The target is glycine cleavage system protein R from Propionibacteriaceae.

Target sequence: MAHLILTLIGEDRPGLVQSVAEVVSAHAGNWERSQLAHLAGQFAGLVEVGVDNDQADDLVAALRGLEGLEVTLRTGRATEAPPPARRIVLDLVGNDRLGIVADVTSALAARGANIERLETTTEEAPMAGGSIFRARVEASVVDRAELADLTQALEDLAGELMVDLEVTDADPDSLL

Starting nanobody binder, numbered sequentially like the target: EVQLVESGGGLVQAGGSLRLSCVASGIDIDKKLLAWYRQPPGNERDWVATIFGDKTEYADSVKGRFTVSRDNAKNTLYLQMNSLEPEDTATYYCWDPRNRIWGQGTLVTVSS

Co-folded model of the target and the binder:
């Protein structure tokens, strides 16, 4: 069995995900993990599909035949999940300014945190208030000692950036 | 659930002072980003002031006359308004951008 990692991007339209799912099913593919989003008129994301090795090339060819969709393939083997890392969620809100994502992600990287999901938006503040930036970061930290240092660094950074930051430990056992 | 309740509005003569309160529930306001807005009659809401942790910013039209502060023990945001002018007549709202929550507002009327 092959595990295909597909990236896809194309203009969003009704039935696009259905068309992809139908192609996967027609090749006896198992739709496993996926993260997909519509953003600014584009539909994009990652899909993991399990499929027999003898069907993999035909599946990819069929996906690439879908109108208006760009598909990139990675093949790989299933790997064991690493031991659970401490998971955290960052929620930040503040005035939009250049460099917030870079600063936050640099603080995470410096302390060995892996970003699992990052979602950002900007919205106009009500009337003459400028723009509000929001970010939700889901990250994992392998070393528990690094978590305390990371939390302090993020709080310091929030003060410098003048953002409202909440850090939540997403592991239920860590609700101490 | 987050709620913001403004109070302290009323009728005041030009040159007077008034202090507005915004009592929060469902959140701890310590170090939160919170703001005051106002809506003059027949107009859209205008930004008045923002507080970020220990720092404050003000619209030019109120700078030097208005002061934002918070009392963490009472979970309350304040707007101290001095040297009021008829142009300050508006419904005043507090706003929590994190939760996208507005208060119901408190009316301030400044008579000439």
């Amino acid at each position: 069995m092959a595990h295909l990692i597909l990236t896809l991007i194309g203009e969003d339209r009704p039935g696009l995900v259905q068309s992809v799912a139908e192609v996967v099913s027609a090749h006896a593919g198992n739709w496993e993990r996926s993260q997909l989003a519509h953003l600014a008129g584009q539909f994009a994301g990652l899909v993991e599909v399990g499929v027999d090795n003898d069907q993999a090339d035909d599946l990819v060819a069929a996906l690439r035949g879908l109108e208006g969709l760009e598909v990139t393939l990675r093949t790989g083997r299933a790997t064991e999940a690493p031991p659970p890392a401490r998971r955290i969620v960052l929620d930040l809100v503040g005035n939009d300014r250049l460099g917030i994502v870079a600063d936050v992600t640099s603080a995470l990287a410096a302390r060995g945190a892996n970003i699992e999901r990052l979602e950002t938006t900007t919205e106009e503040a009500p009337m003459a208030g400028g723009s509000i930036f929001r970010a939700r970061v889901e990250a994992s930290v392998v070393d528990r000692a690094e978590l305390a240092d990371l939390t302090q660094a993020l709080e310091d950074l929030a003060g410098e950036l003048m953002v409202d930051l909440e850090v939540t430990d997403a592991d239920p056992d860590s609700l101490l | 659930e987050v709620q913001l309740v403004e109070s302290g509005g009323g009728l005041v003569q030009a040159g007077g002072s008034l202090r507005l309160s915004c009592v929060a529930s469902g959140i701890d306001i310590d170090k939160k980003l919170l703001a005051w807005y106002r809506q003059p009659p027949g107009n859209e809401r205008d930004w008045v002031a923002t507080i970020f942790g220990d720092k404050t910013e003000y619209a030019d039209s109120v700078k030097g006359r208005f002061t934002v502060s918070r009392d963490n023990a009472k979970n309350t945001l304040y707007l101290q308004m001095n040297s009021l002018e008829p142009e300050d007549t508006a419904t005043y709202y507090c706003w929590d951008p994190r939760n996208r929550i507005w208060g119901q507002g408190t009316l301030v009327t400044v008579s000439s």

The structures and binding effects that follow may be plausible, but all are computed rather than measured.

## Round 1: Leu33 and Arg98

What do p.Leu33Arg and p.Arg98His do to the binder? Leu33 rests against target Gly94 and Asp164. Arg98, in CDR3, forms salt bridges with target Asp164 and Glu166, packs against Asp91 and Val93, and makes several backbone hydrogen bonds.

The design ranks far below the starting reference. No reliable pose emerges, and either edit could be responsible.

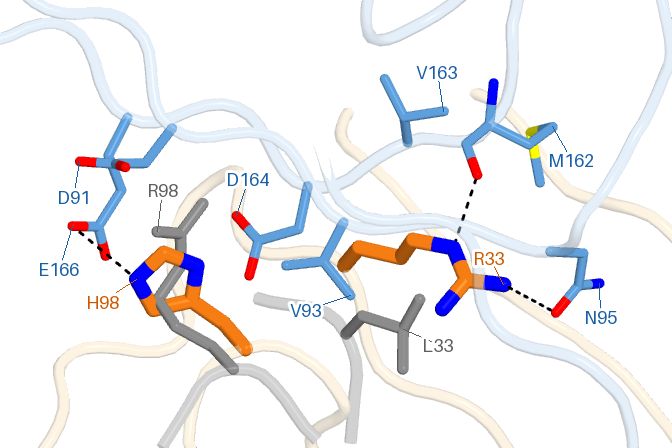
Binder edits p.Leu33Arg and p.Arg98His near target Val93, Asp164 and Glu166, with old side chains gray, new ones orange and target residues blue. Here and below, any dashes link polar atoms that lie close in one sampled model; the text goes by what most predictions agree on, which may be fewer bonds.

## Round 2: Lys55 and Arg98

How about two valines, p.Lys55Val and p.Arg98Val? Lys55, in CDR2, leans on target Met162, while Arg98 reaches the acidic pair.

Computed binding drops sharply, leaving no trustworthy pose. Valine may be too short to span the surface Arg98 covers.

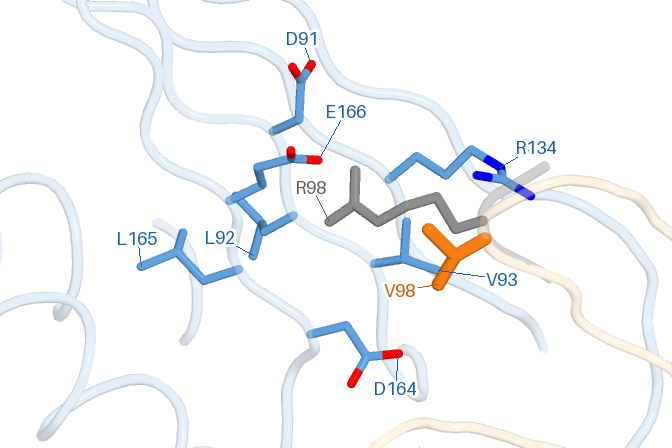
The p.Arg98Val edit near target Val93, Asp164 and Glu166.

## Round 3: Arg98 and Arg100

Can p.Arg98Leu and p.Arg100Trp replace two charged CDR3 residues? Arg100 pairs with target Glu123 and lies against the like-charged Arg134.

The ranking holds about level, so the reference stays. Leu98 packs against target Asp91, Leu92, Val93 and Asp164, and Trp100 against Glu123 and Arg134. Packing may compensate for the lost salt bridges, which include binder Lys32's to target Glu166.

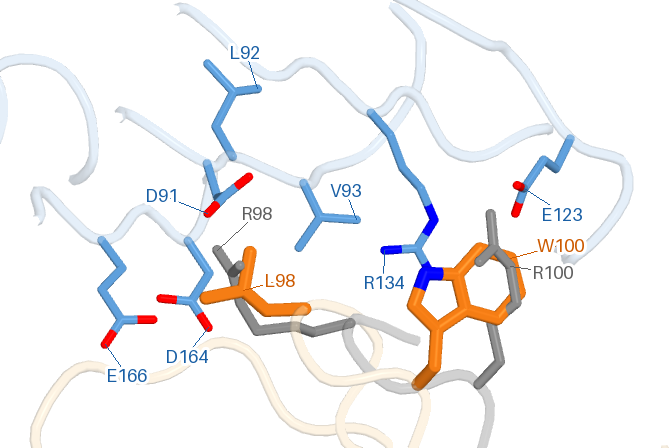
The p.Arg98Leu and p.Arg100Trp edits near target Val93, Glu123 and Arg134.

## Round 4: Lys32 and Arg98

What follows from p.Lys32Tyr with p.Arg98Gln? Both original residues form salt bridges with target Glu166.

This pair ranks much worse, and its placement is uncertain. Perhaps polar, uncharged replacements offer too little in return for those bridges.

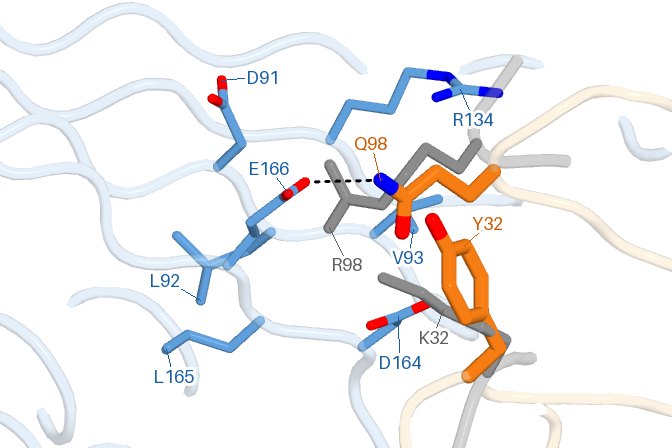
The p.Lys32Tyr and p.Arg98Gln edits near target Asp164 and Glu166.

## Round 5: Arg100

Does p.Arg100Lys matter, given the arginine's contacts with target Glu123 and Arg134?

Computed binding is essentially unchanged. Lysine keeps the salt bridge, the packing and the nearby like charge, so arginine itself seems dispensable here.

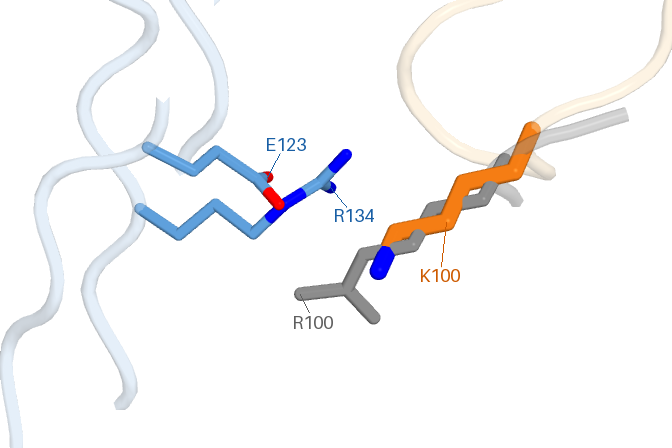
The p.Arg100Lys edit beside target Glu123 and Arg134.

## Round 6: Arg98 and Arg100

What if p.Arg98Tyr and p.Arg100Gln replace the arginines that pair with target Asp164, Glu166 and Glu123?

The combination is expected to hurt, and yields no dependable pose. Round 3 tolerates losing the same charges, so the shape or polarity of these replacements is a likelier cause.

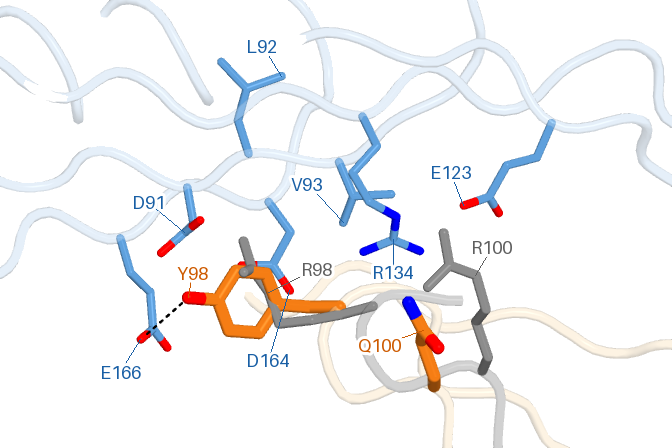
The p.Arg98Tyr and p.Arg100Gln edits near target Glu123, Asp164 and Glu166.

## Round 7: Lys55 and Arg100

How does p.Lys55His fare alongside p.Arg100Lys? The old residues touch target Met162 and the Glu123–Arg134 pair, respectively.

The design ranks about even with the reference. His55 still meets Met162 and Lys100 still bridges to Glu123, which probably preserves what matters.

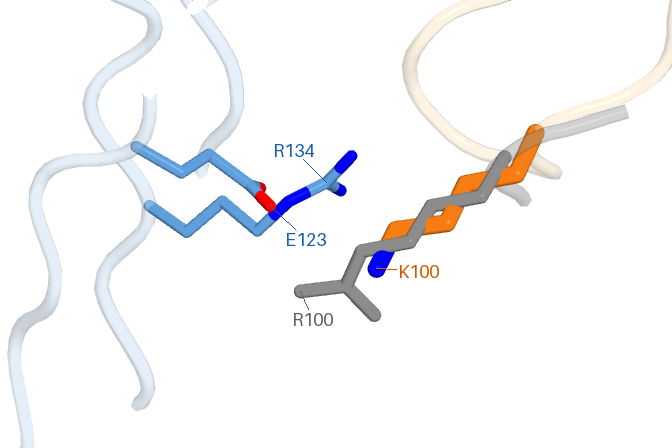
The p.Arg100Lys edit with target Glu123 and Arg134.

## Round 8: Phe52

What happens when p.Phe52Leu swaps out the CDR2 ring lying on target Met162?

Computed binding goes up, and this becomes the reference. Leu52 touches both Met162 and Val163, suggesting that a smaller hydrophobic side chain fits this loop better. Binder Thr50 and Arg45 gain contacts with target Met162 and Met127, respectively, while binder Tyr37 and Trp95 each lose one.

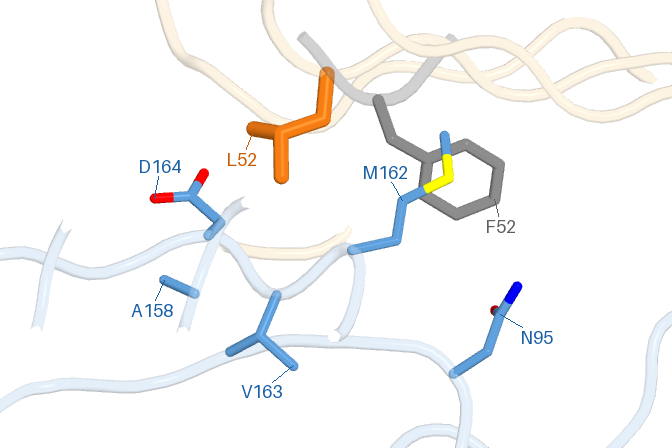
The p.Phe52Leu edit beside target Met162 and Val163.

## Round 9: Pro97 and Arg98

Does CDR3 accept p.Pro97Arg with p.Arg98Thr? Both old residues hydrogen-bond through their backbones to target Arg134, and Arg98 holds its two salt bridges.

The design ranks far lower, without a credible pose. Arg97 might repel Arg134, or threonine, like valine, might be too short.

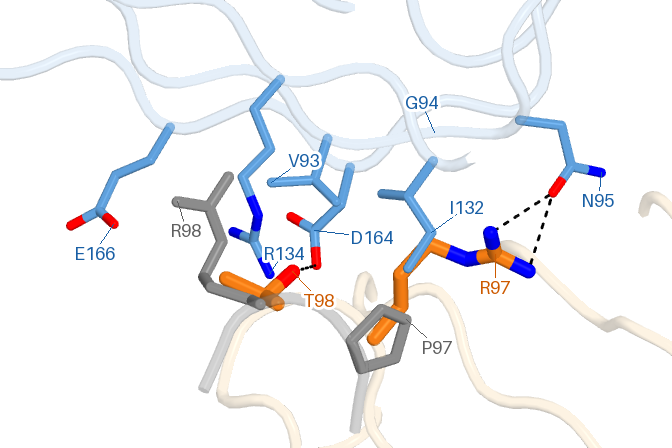
The p.Pro97Arg and p.Arg98Thr edits near target Val93, Arg134 and Asp164.

## Round 10: Lys55

What does p.Lys55Trp bring to a position now touching target Gly159 and Met162?

It makes little difference to the ranking, and the reference stands. Trp55 contacts only Met162, so the added bulk apparently finds nothing more to grip.

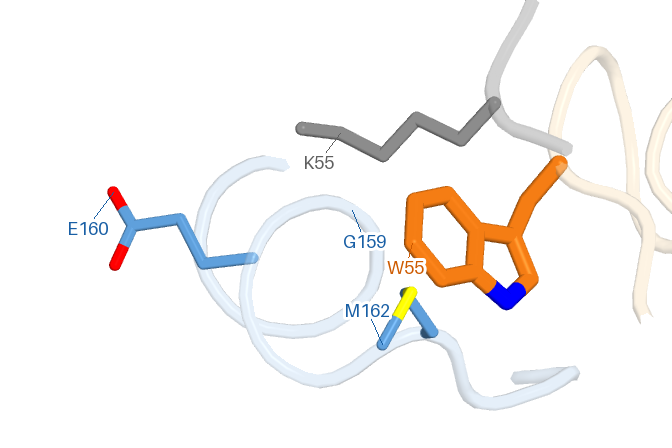
The p.Lys55Trp edit near target Gly159 and Met162.

## Round 11: Leu33 and Leu52

Where do p.Leu33Phe and p.Leu52Pro lead? Leu33 packs against target Asp164 and hydrogen-bonds to it through the backbone, while Leu52 covers Met162 and Val163.

Computed binding goes down. Phe33 adds contacts with target Gly94 and Asn95, but Pro52 misses Val163 and binder Thr50 leaves Met162. Thinner packing around CDR2 may be the cost, though neither edit is tested alone.

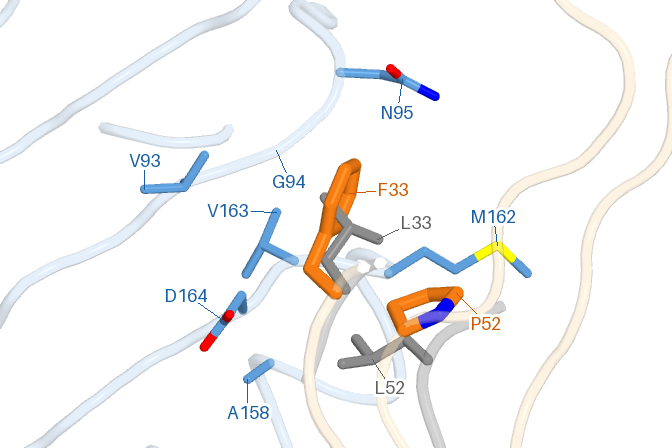
The p.Leu33Phe and p.Leu52Pro edits near target Gly94, Met162 and Val163.

## Round 12: Pro97 and Arg98

And p.Pro97Ala with p.Arg98Met? Again, the originals supply backbone hydrogen bonds to target Arg134, plus Arg98's bridges to Asp164 and Glu166.

The pair ranks better and is carried forward. The pose shifts, with both bonds to Arg134 intact. Ala97 touches target Val93, and Met98 lies across Asp91, Leu92, Val93, Asp164, Leu165 and Glu166. Binder Lys32 gains a salt bridge to Asp164.

A flexible hydrophobic chain plausibly suits these strands, consistent with leucine being tolerated earlier, but the two edits share the credit.

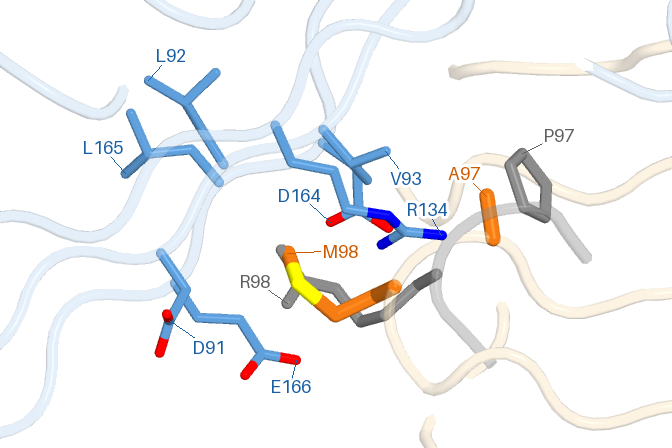
The p.Pro97Ala and p.Arg98Met edits near target Val93, Arg134 and Leu165.

## Round 13: Gly53 and Asn99

What comes of p.Gly53Arg in CDR2 and p.Asn99Arg in CDR3, where neither old residue consistently touches the target?

Together they are expected to help, giving a new reference. Arg53 forms a salt bridge with target Glu155, packs along Ala158, Gly159 and Met162, and hydrogen-bonds to the Val163 backbone. Arg99 pairs with target Glu166. Both put positive charge beside acidic residues, a likely benefit, although their separate contributions are unknown.

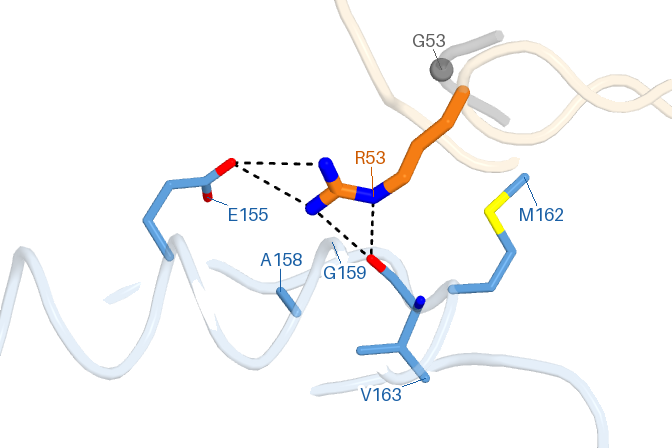
The p.Gly53Arg edit among target Glu155, Ala158, Met162 and Val163.

## Round 14: Leu33 and Arg53

How do p.Leu33Thr and p.Arg53Trp compare? Leu33 now packs against target Val93, and Arg53 reaches Glu155.

The design ranks lower. Trp53 keeps the packing and hydrogen bond but cannot form the salt bridge. Thr33 trades Val93 for target Met127 and Asp164, and binder Ala97 also leaves Val93. Either the lost charge pair or the lost hydrophobic contact could account for the drop.

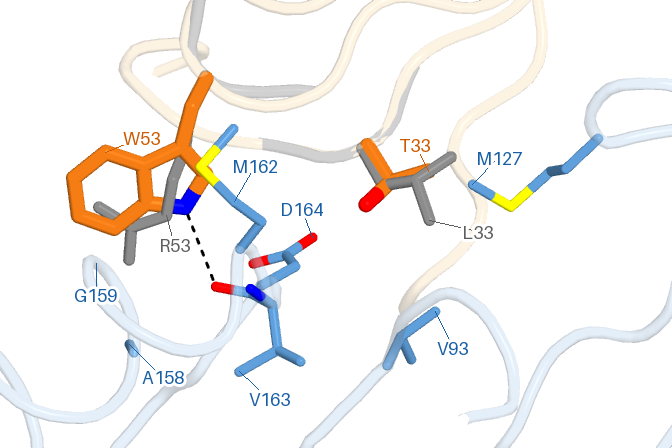
The p.Leu33Thr and p.Arg53Trp edits near target Val93, Met162 and Asp164.

## Round 15: Leu52

What does p.Leu52Phe do now that the leucine touches target Met162, Val163 and Asp164?

Restoring the ring lowers computed binding. Phe52 touches the same three residues, but binder Leu33 loses target Val93 and binder Arg53 loses target Ala158. The ring may nudge its neighbors out of place, in line with round 8.

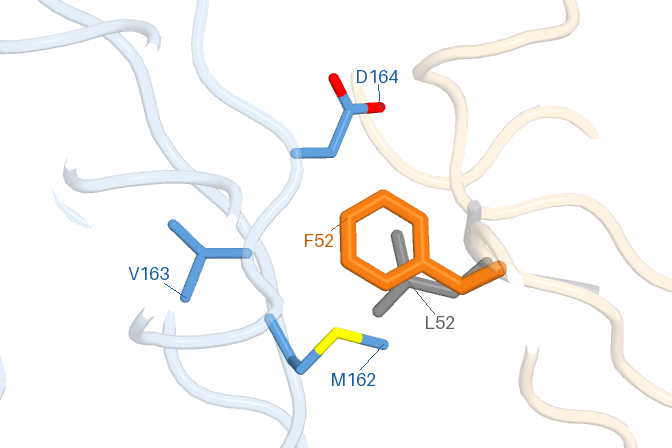
The p.Leu52Phe edit beside target Met162, Val163 and Asp164.

## Round 16: Asp54

Does p.Asp54Gly register, at a CDR2 position that only grazes target Met162?

The ranking hardly moves, and the reference is kept. Gly54 makes no lasting contact, suggesting this side chain contributes little.

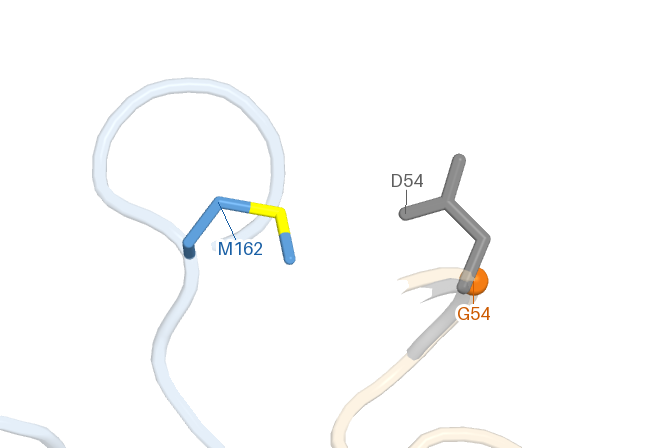
The p.Asp54Gly edit near target Met162.

## The resulting design

The best design comes from round 13 and carries p.Phe52Leu, p.Gly53Arg, p.Pro97Ala, p.Arg98Met and p.Asn99Arg. It ranks far above the start, with moderate confidence in its predicted interface.

Final sequence: EVQLVESGGGLVQAGGSLRLSCVASGIDIDKKLLAWYRQPPGNERDWVATILRDKTEYADSVKGRFTVSRDNAKNTLYLQMNSLEPEDTATYYCWDAMRRIWGQGTLVTVSS

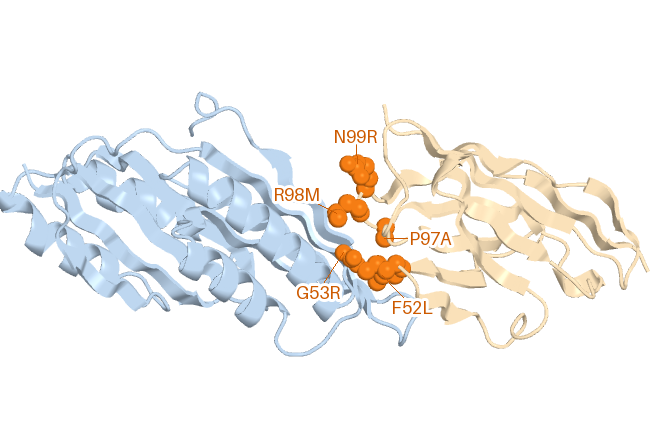
The final complex, with the target pale blue, the binder pale orange and side chains that differ from the start as orange spheres.

## What this target wants

The predictions favor hydrophobic packing bordered by positive charge. At the center, binder Met98 covers the target strands around Val93 and Leu165, while Ala97 and Leu33 also meet Val93. Backbone hydrogen bonds from positions 97 and 98 to target Arg134, and from 33 to target Asp164, support this arrangement. At binder position 52, leucine suits target Met162 and Val163 better than phenylalanine does.

Around that core, the favored design pairs binder Lys31 and Arg53 with target Glu155, binder Lys32 with target Asp164 and Glu166, and binder Arg99 with Glu166. Binder positions 54, 55 and 100 appear more forgiving.

The predictions argue against phenylalanine at 52 and, more tentatively, proline there. They also discourage short β-branched, polar uncharged or aromatic side chains at 98, and replacing Leu33 or Arg53, although all of these tentative warnings come from paired edits.